Designing a minibinder against a phospholipid transport system transporter-binding protein

The binder covers a mostly helical surface where aromatic and aliphatic side chains lie among serines and a few charged residues. This surface belongs to the target, a phospholipid transport system transporter-binding protein from Nitrosomonadaceae. Nothing here is assayed: every structure and every effect on binding is a model's prediction.

Target sequence: MVIQREGRRIYVRGPVIFDNVVEMTRQGIALLDEDGLIVDLAEVIELDSSAISMLFEWLRVAHTRNQQLYYVNLPANLGSLMQLYGVTDFVPFDHTITQ

Starting binder, 80 residues: MTEKEKKLAEAERKAIFFSPLASFIDKNSEKVKKIRKEAKELAKEYKEEIKELAKELKKKSKDSFLLIIAEGLEELLKEI

Each step edits the parent, meaning the best design so far. Target residues are always marked as the target's, and all others belong to the binder.

Step 1. Q: If the binder carried F24→H and I25→R, would it bind more strongly?
A: No, predicted binding is far weaker. In the parent's loop, F24 lies against target F56, L59, R60 and H63, and I25 against target F90. The variant has no reliable pose, plausibly because polar side chains suit this largely hydrophobic patch poorly.

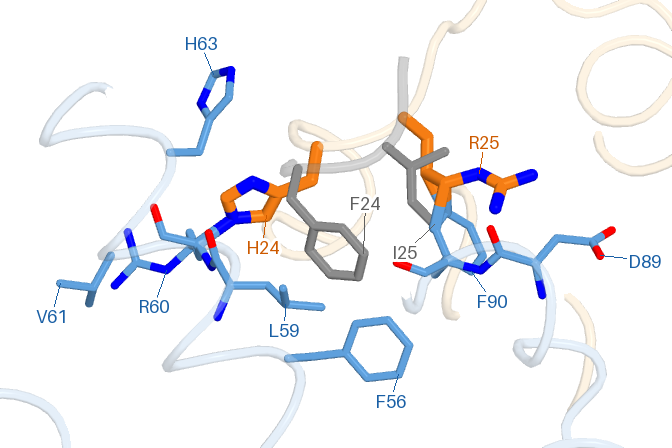
F24→H and I25→R, with old side chains gray, new ones orange, and target residues including F56, L59, R60, H63 and F90 blue. The close-ups each come from a single predicted structure, whose polar contacts are dashed; some don't hold up in repeat predictions, and the text doesn't count them.

Step 2. Q: I need a binder at least as good as the parent. Does the variant with R13→W and K31→G clear that bar?
A: No, it is predicted to fall far short. R13 in helix 1 rests on target L84, while K31 in helix 2 forms a salt bridge with target D89 and touches target F90. Glycine cannot make that bridge and tryptophan may crowd its neighbours, but the variant's placement is too uncertain to tell which matters.

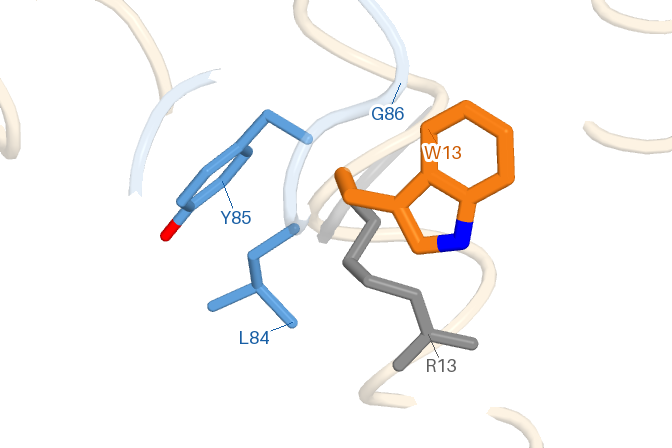
R13→W, laid onto the parent's pose, beside target L84, Y85 and G86.

Step 3. Q: Suppose F17→W and K31→R were present. Would this be a poorer binder?
A: Yes, a poorer one by prediction. F17 in helix 1 sits against target V87 and F90, and K31 pairs with target D89. The edits preserve aromatic character and charge, yet no trustworthy pose emerges, suggesting that shape matters in at least one place.

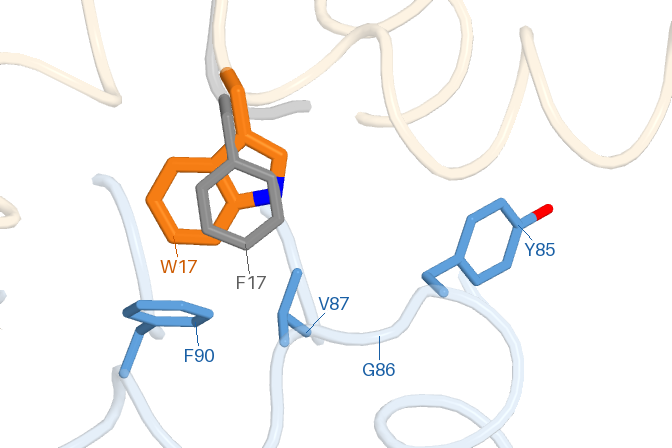
F17→W with target Y85, G86, V87 and F90.

Step 4. Q: Suppose someone swapped in E12→I and I69→Y. Would that be an upgrade?
A: No, a predicted downgrade. E12 in helix 1 grazes target Y85, whereas I12 makes no lasting contact. In helix 4, Y69 meets target Y85 as I69 does. Elsewhere, R13 loses target L84 and F17 loses target V87, so the edits may nudge helix 1 away.

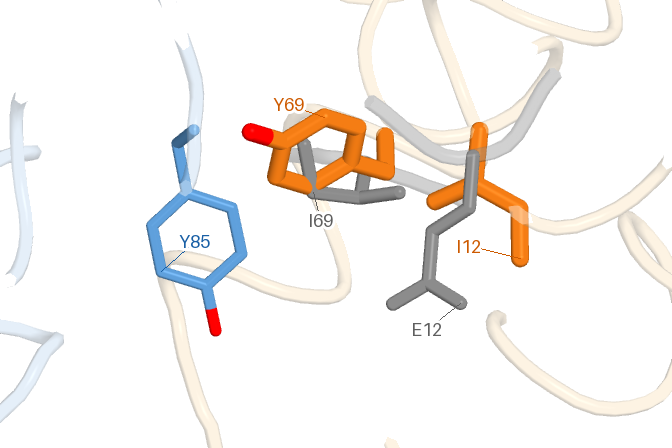
I69→Y and E12→I with target Y85.

Step 5. Q: Are S23→A and I25→L together positive, negative or null for affinity?
A: Most likely null in the model, and the parent stays. In the loop, position 23 still only brushes target R60, and leucine takes over isoleucine's contact with target F90. Other shifts may cancel: R13 gains a hydrogen bond to the backbone of target L84, for example, while D63 and S64 lose theirs to target S49 and S53.

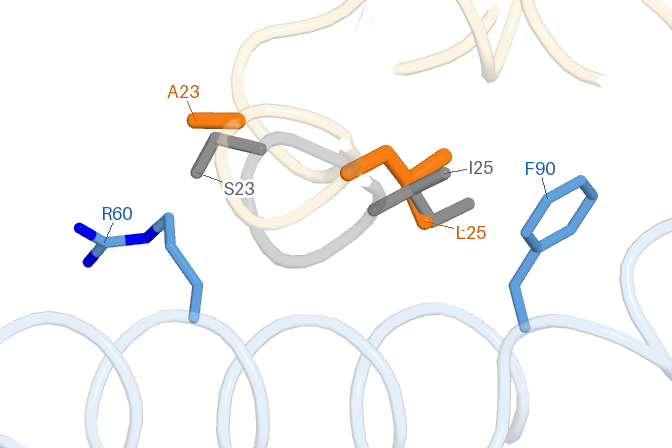
I25→L and S23→A with target R60 and F90.

Step 6. Q: Quick question: do S64→M and I68→D improve binding?
A: Yes, predicted binding goes up, and both edits are carried forward. In helix 4, S64 hydrogen-bonds to target S53 and I68 leans on it. Afterwards D68 supplies the hydrogen bond, joined by the backbone of F65, while M64 spreads over target V21, S50 and S53 and bonds through its backbone to target S50. The pair seems to add packing while keeping the target's serine satisfied, though neither edit is tested alone.

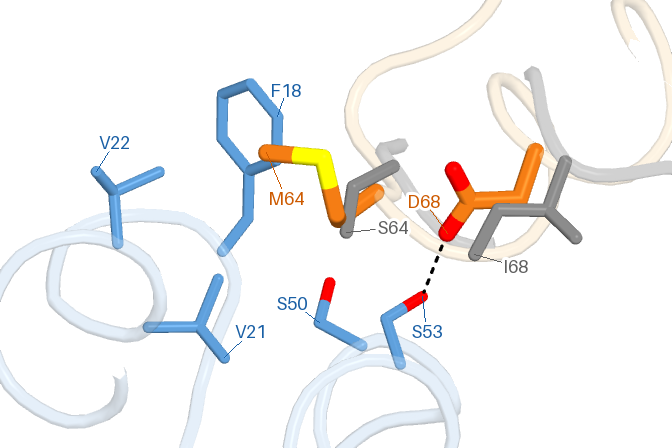
S64→M and I68→D with target F18, V21, V22, S50 and S53.

Step 7. Q: If the binder carried F24→L and D63→Y, would binding get stronger?
A: No, it is expected to weaken greatly. F24 covers the patch around target F56, and loop residue D63 hydrogen-bonds to target S49, despite the like charge of target D48 nearby. The variant cannot be placed reliably. Losing the ring at 24, the small polar group at 63, or both may outweigh any relief from repulsion.

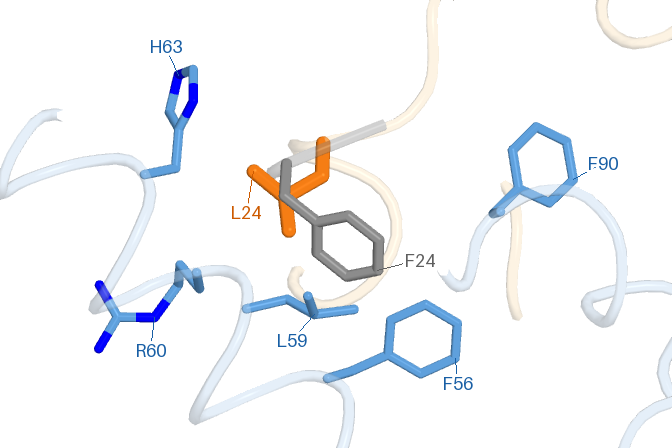
F24→L with target F56, L59, R60, H63 and F90.

Step 8. Q: Is the variant with E12→L and K55→E at least as good as the parent?
A: Yes, it surpasses it in the prediction and becomes the parent. Position 12 only skims target Y85 before and after, and position 55 in helix 3 has no steady contact either way. The contacts do not explain the gain.

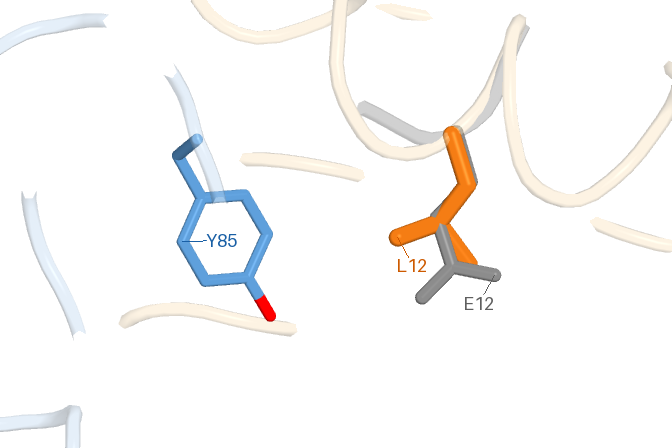
E12→L with target Y85.

Step 9. Q: Suppose P20→N and S61→L were present. Would the binder be poorer?
A: Yes, far poorer as modelled. These loop residues sit at the rim, P20 just reaching target R60 and S61 just reaching target F18. Such light contacts do not explain the loss, and the variant lacks a dependable pose. Proline's rigidity or serine's small size may help shape the loops.

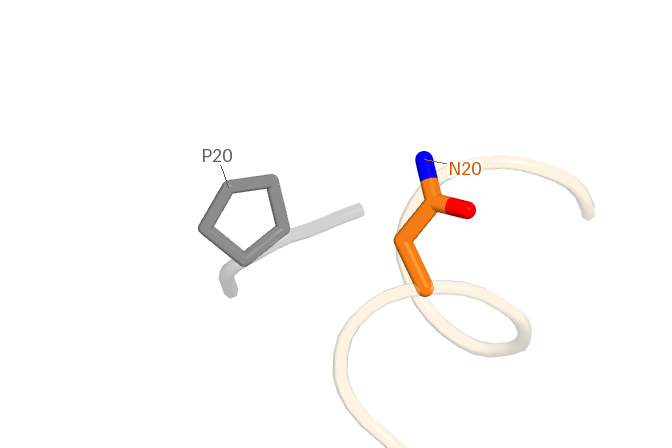
P20→N, laid onto the parent's pose, with no target residue near enough to draw.

Step 10. Q: Would swapping in A22→W and F65→T be an upgrade?
A: No, a large computed downgrade. Loop residue A22 touches target F56. F65 in helix 4 nestles among target S49, I52, S53 and Y85. No convincing pose is found for the variant: threonine probably underfills that space, and tryptophan may not fit where alanine does.

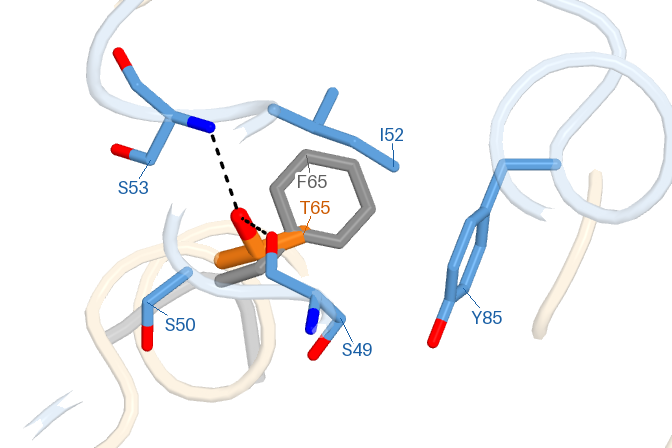
F65→T with target S49, S50, I52, S53 and Y85.

Step 11. Q: How do A15→G and L21→A rate for affinity: positive, negative or null?
A: Most likely positive, by prediction, and both are kept. Position 15 in helix 1 has no stable contact in either form. Loop residue L21 lies across target S53, F56 and E57, whereas A21 hardly reaches target F56. Meanwhile F65 shifts its packing from target S53 to target F56. The smaller residue may let these rings meet, although the glycine could also contribute.

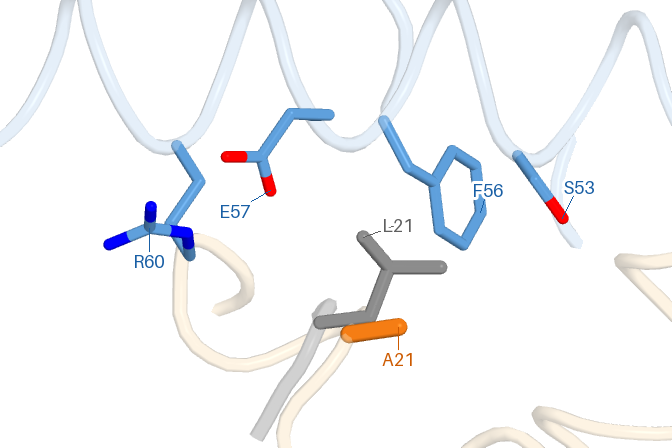
L21→A with target S53, F56, E57 and R60.

Step 12. Q: Briefly, do A21→I and F65→S make the binder bind better?
A: No, it is predicted to bind far worse. I21 restores contact with target S53, F56 and E57. S65 hydrogen-bonds to target S49 and Y85 but gives up the ring's contacts with target I52 and F56, and F24 loses target F90. The new polar bonds seem a poor exchange for hydrophobic packing, though renewed bulk at 21 may share the blame.

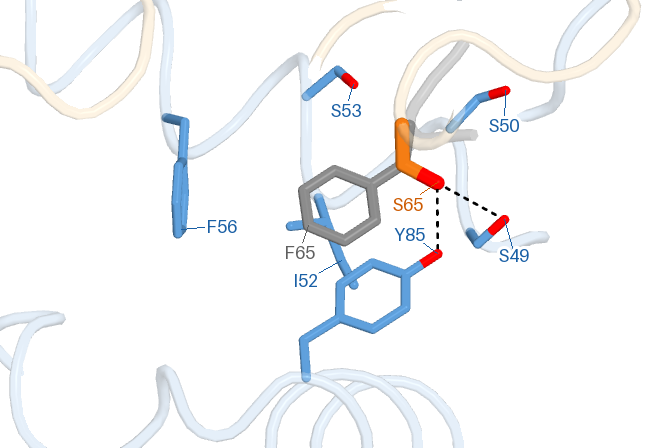
F65→S with target S49, I52, S53, F56 and Y85.

Step 13. Q: If the binder carried S29→F and K62→L, would it hold the target more tightly?
A: No, modelled binding weakens. Both are loop positions. F29 presses on target F90, which serine only grazes, and L62 keeps lysine's contact with target F18. However, F24 loses target R60 and F90, so the added ring may compete with an existing one.

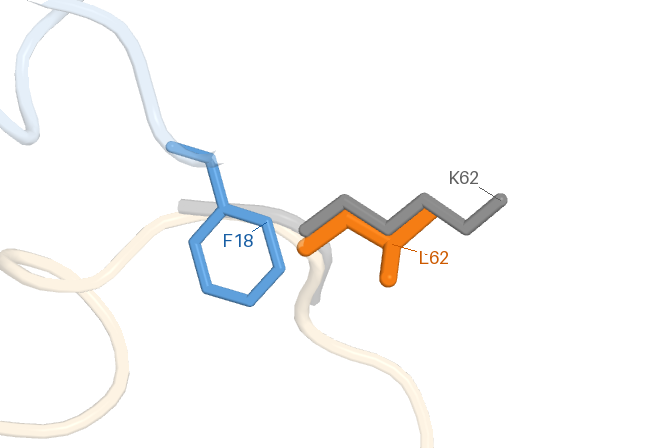
K62→L with target F18.

Step 14. Q: With the parent as the bar, does the variant with F17→L and M64→R clear it?
A: No, its predicted binding falls short. L17 keeps target F90 but loses target V87. M64 reaches target F18, V21, S50 and S53, whereas R64 retains only target S53, and the backbone hydrogen bonds from 64 and 65 disappear. Gains elsewhere, such as L12 against target Y85, do not compensate. A charged side chain probably suits methionine's hydrophobic neighbours poorly, but the edit at 17 may also cost.

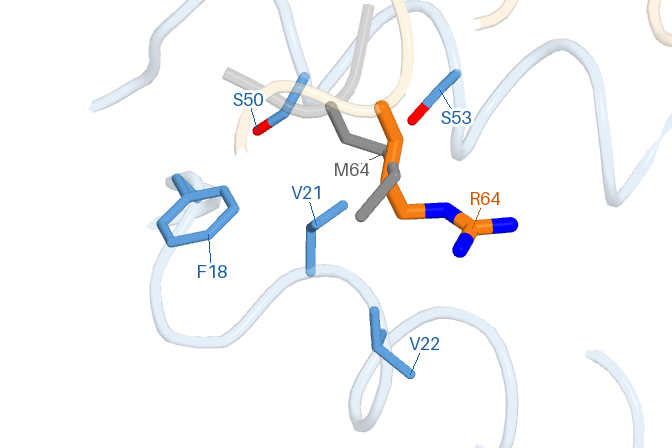
M64→R with target F18, V21, V22, S50 and S53.

Step 15. Q: Suppose K31→F and S61→F were present. Would binding be poorer?
A: Yes, it is computed to be poorer. F31 still meets target F90 but cannot form lysine's salt bridge with target D89. F61 loses serine's faint touch on target F18. Neither ring finds a new partner, and the missing bridge is a plausible cause.

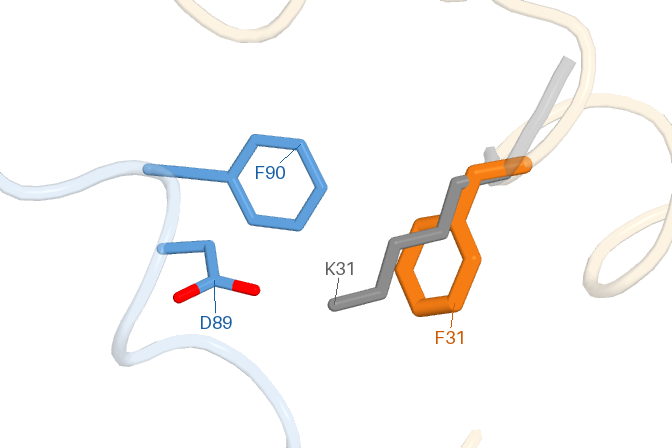
K31→F with target D89 and F90.

Step 16. Q: Suppose someone swapped in D63→L and F65→M. Is that an upgrade?
A: No, a steep downgrade in the prediction. L63 drops aspartate's hydrogen bonds to target S49 and merely brushes target F18. M65 keeps target I52 and Y85 but not target S49 or F56. R13, F17 and F24 also lose contacts, which suggests that the disturbance spreads across the interface.

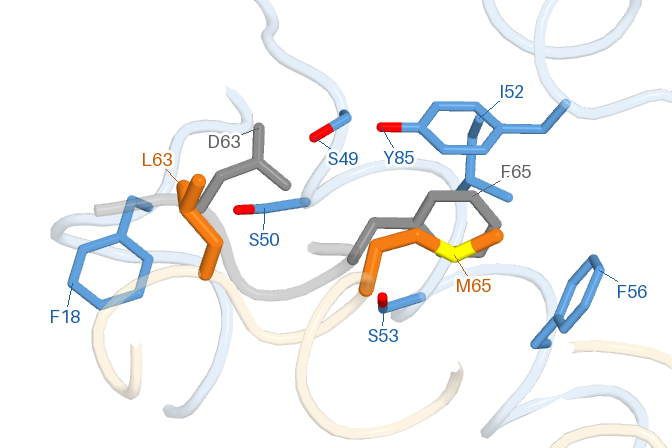
F65→M and D63→L with target F18, S49, I52, F56 and Y85.

Step 17. Q: Are F24→M and L66→G positive, negative or null for affinity?
A: Most likely negative, with a large predicted loss. M24 holds target F56, L59 and R60 but misses target H63 and F90. In helix 4, G66 loses leucine's light contact with target Y85, while nearby K62 and D63 stop packing against target F18 and S49. Methionine appears to cover less than the ring does, and glycine may loosen the helix.

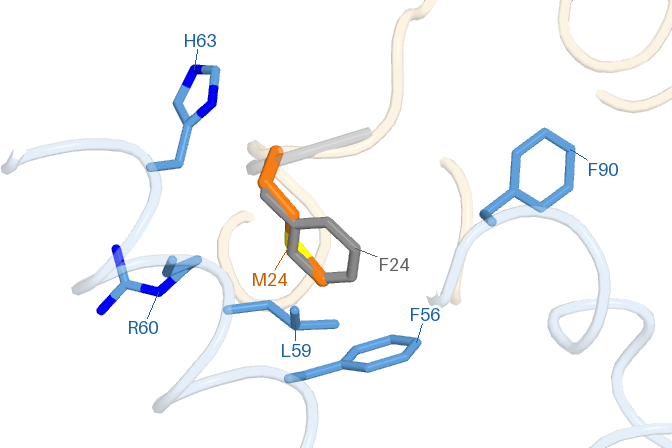
F24→M with target F56, L59, R60, H63 and F90.

The best design is the one made in step 11. It carries E12→L, A15→G, L21→A, K55→E, S64→M and I68→D, has a confidently modelled interface, and is predicted to bind far better than the start.

Final sequence: MTEKEKKLAEALRKGIFFSPAASFIDKNSEKVKKIRKEAKELAKEYKEEIKELAEELKKKSKDMFLLDIAEGLEELLKEI

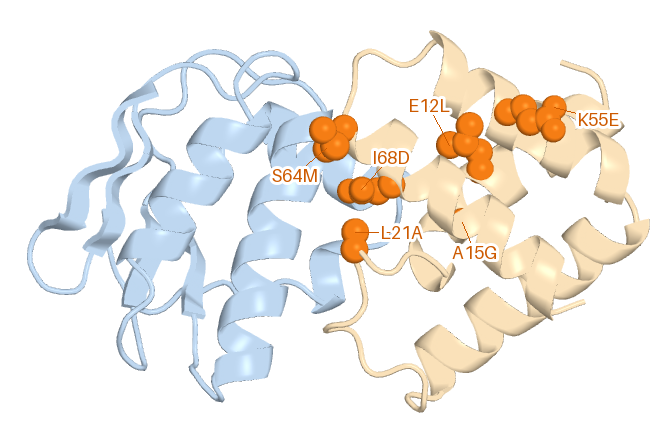
The whole final complex, with the target pale blue, the binder pale orange, and side chains that differ from the start as orange spheres.

Against this target, the predictions favor phenylalanine at binder positions 24 and 65. F24 spans target F56, L59, R60, H63 and F90, and F65 sits among target S49, I52, F56 and Y85. Every variant replacing either ring fares far worse, although edits always come in pairs, so each residue's role is an inference. Around target F90, the favored arrangement is F17, aliphatic side chains at 25 and 32, and a lysine at 31 that pairs with target D89. Leucine appears tolerated at 25.

Near the target's serines, the predictions favor a mix of packing and hydrogen bonding: methionine at 64 reaching target F18 and V21, with aspartates at 63 and 68 bonding to target S49 and S53. Small residues at 21 and 22 seem to suit the space beside target F56. The changes to avoid are replacing the central phenylalanines, putting charge on the hydrophobic patches, removing the salt bridge, and adding bulky hydrophobic side chains at rim positions such as 29 and 61.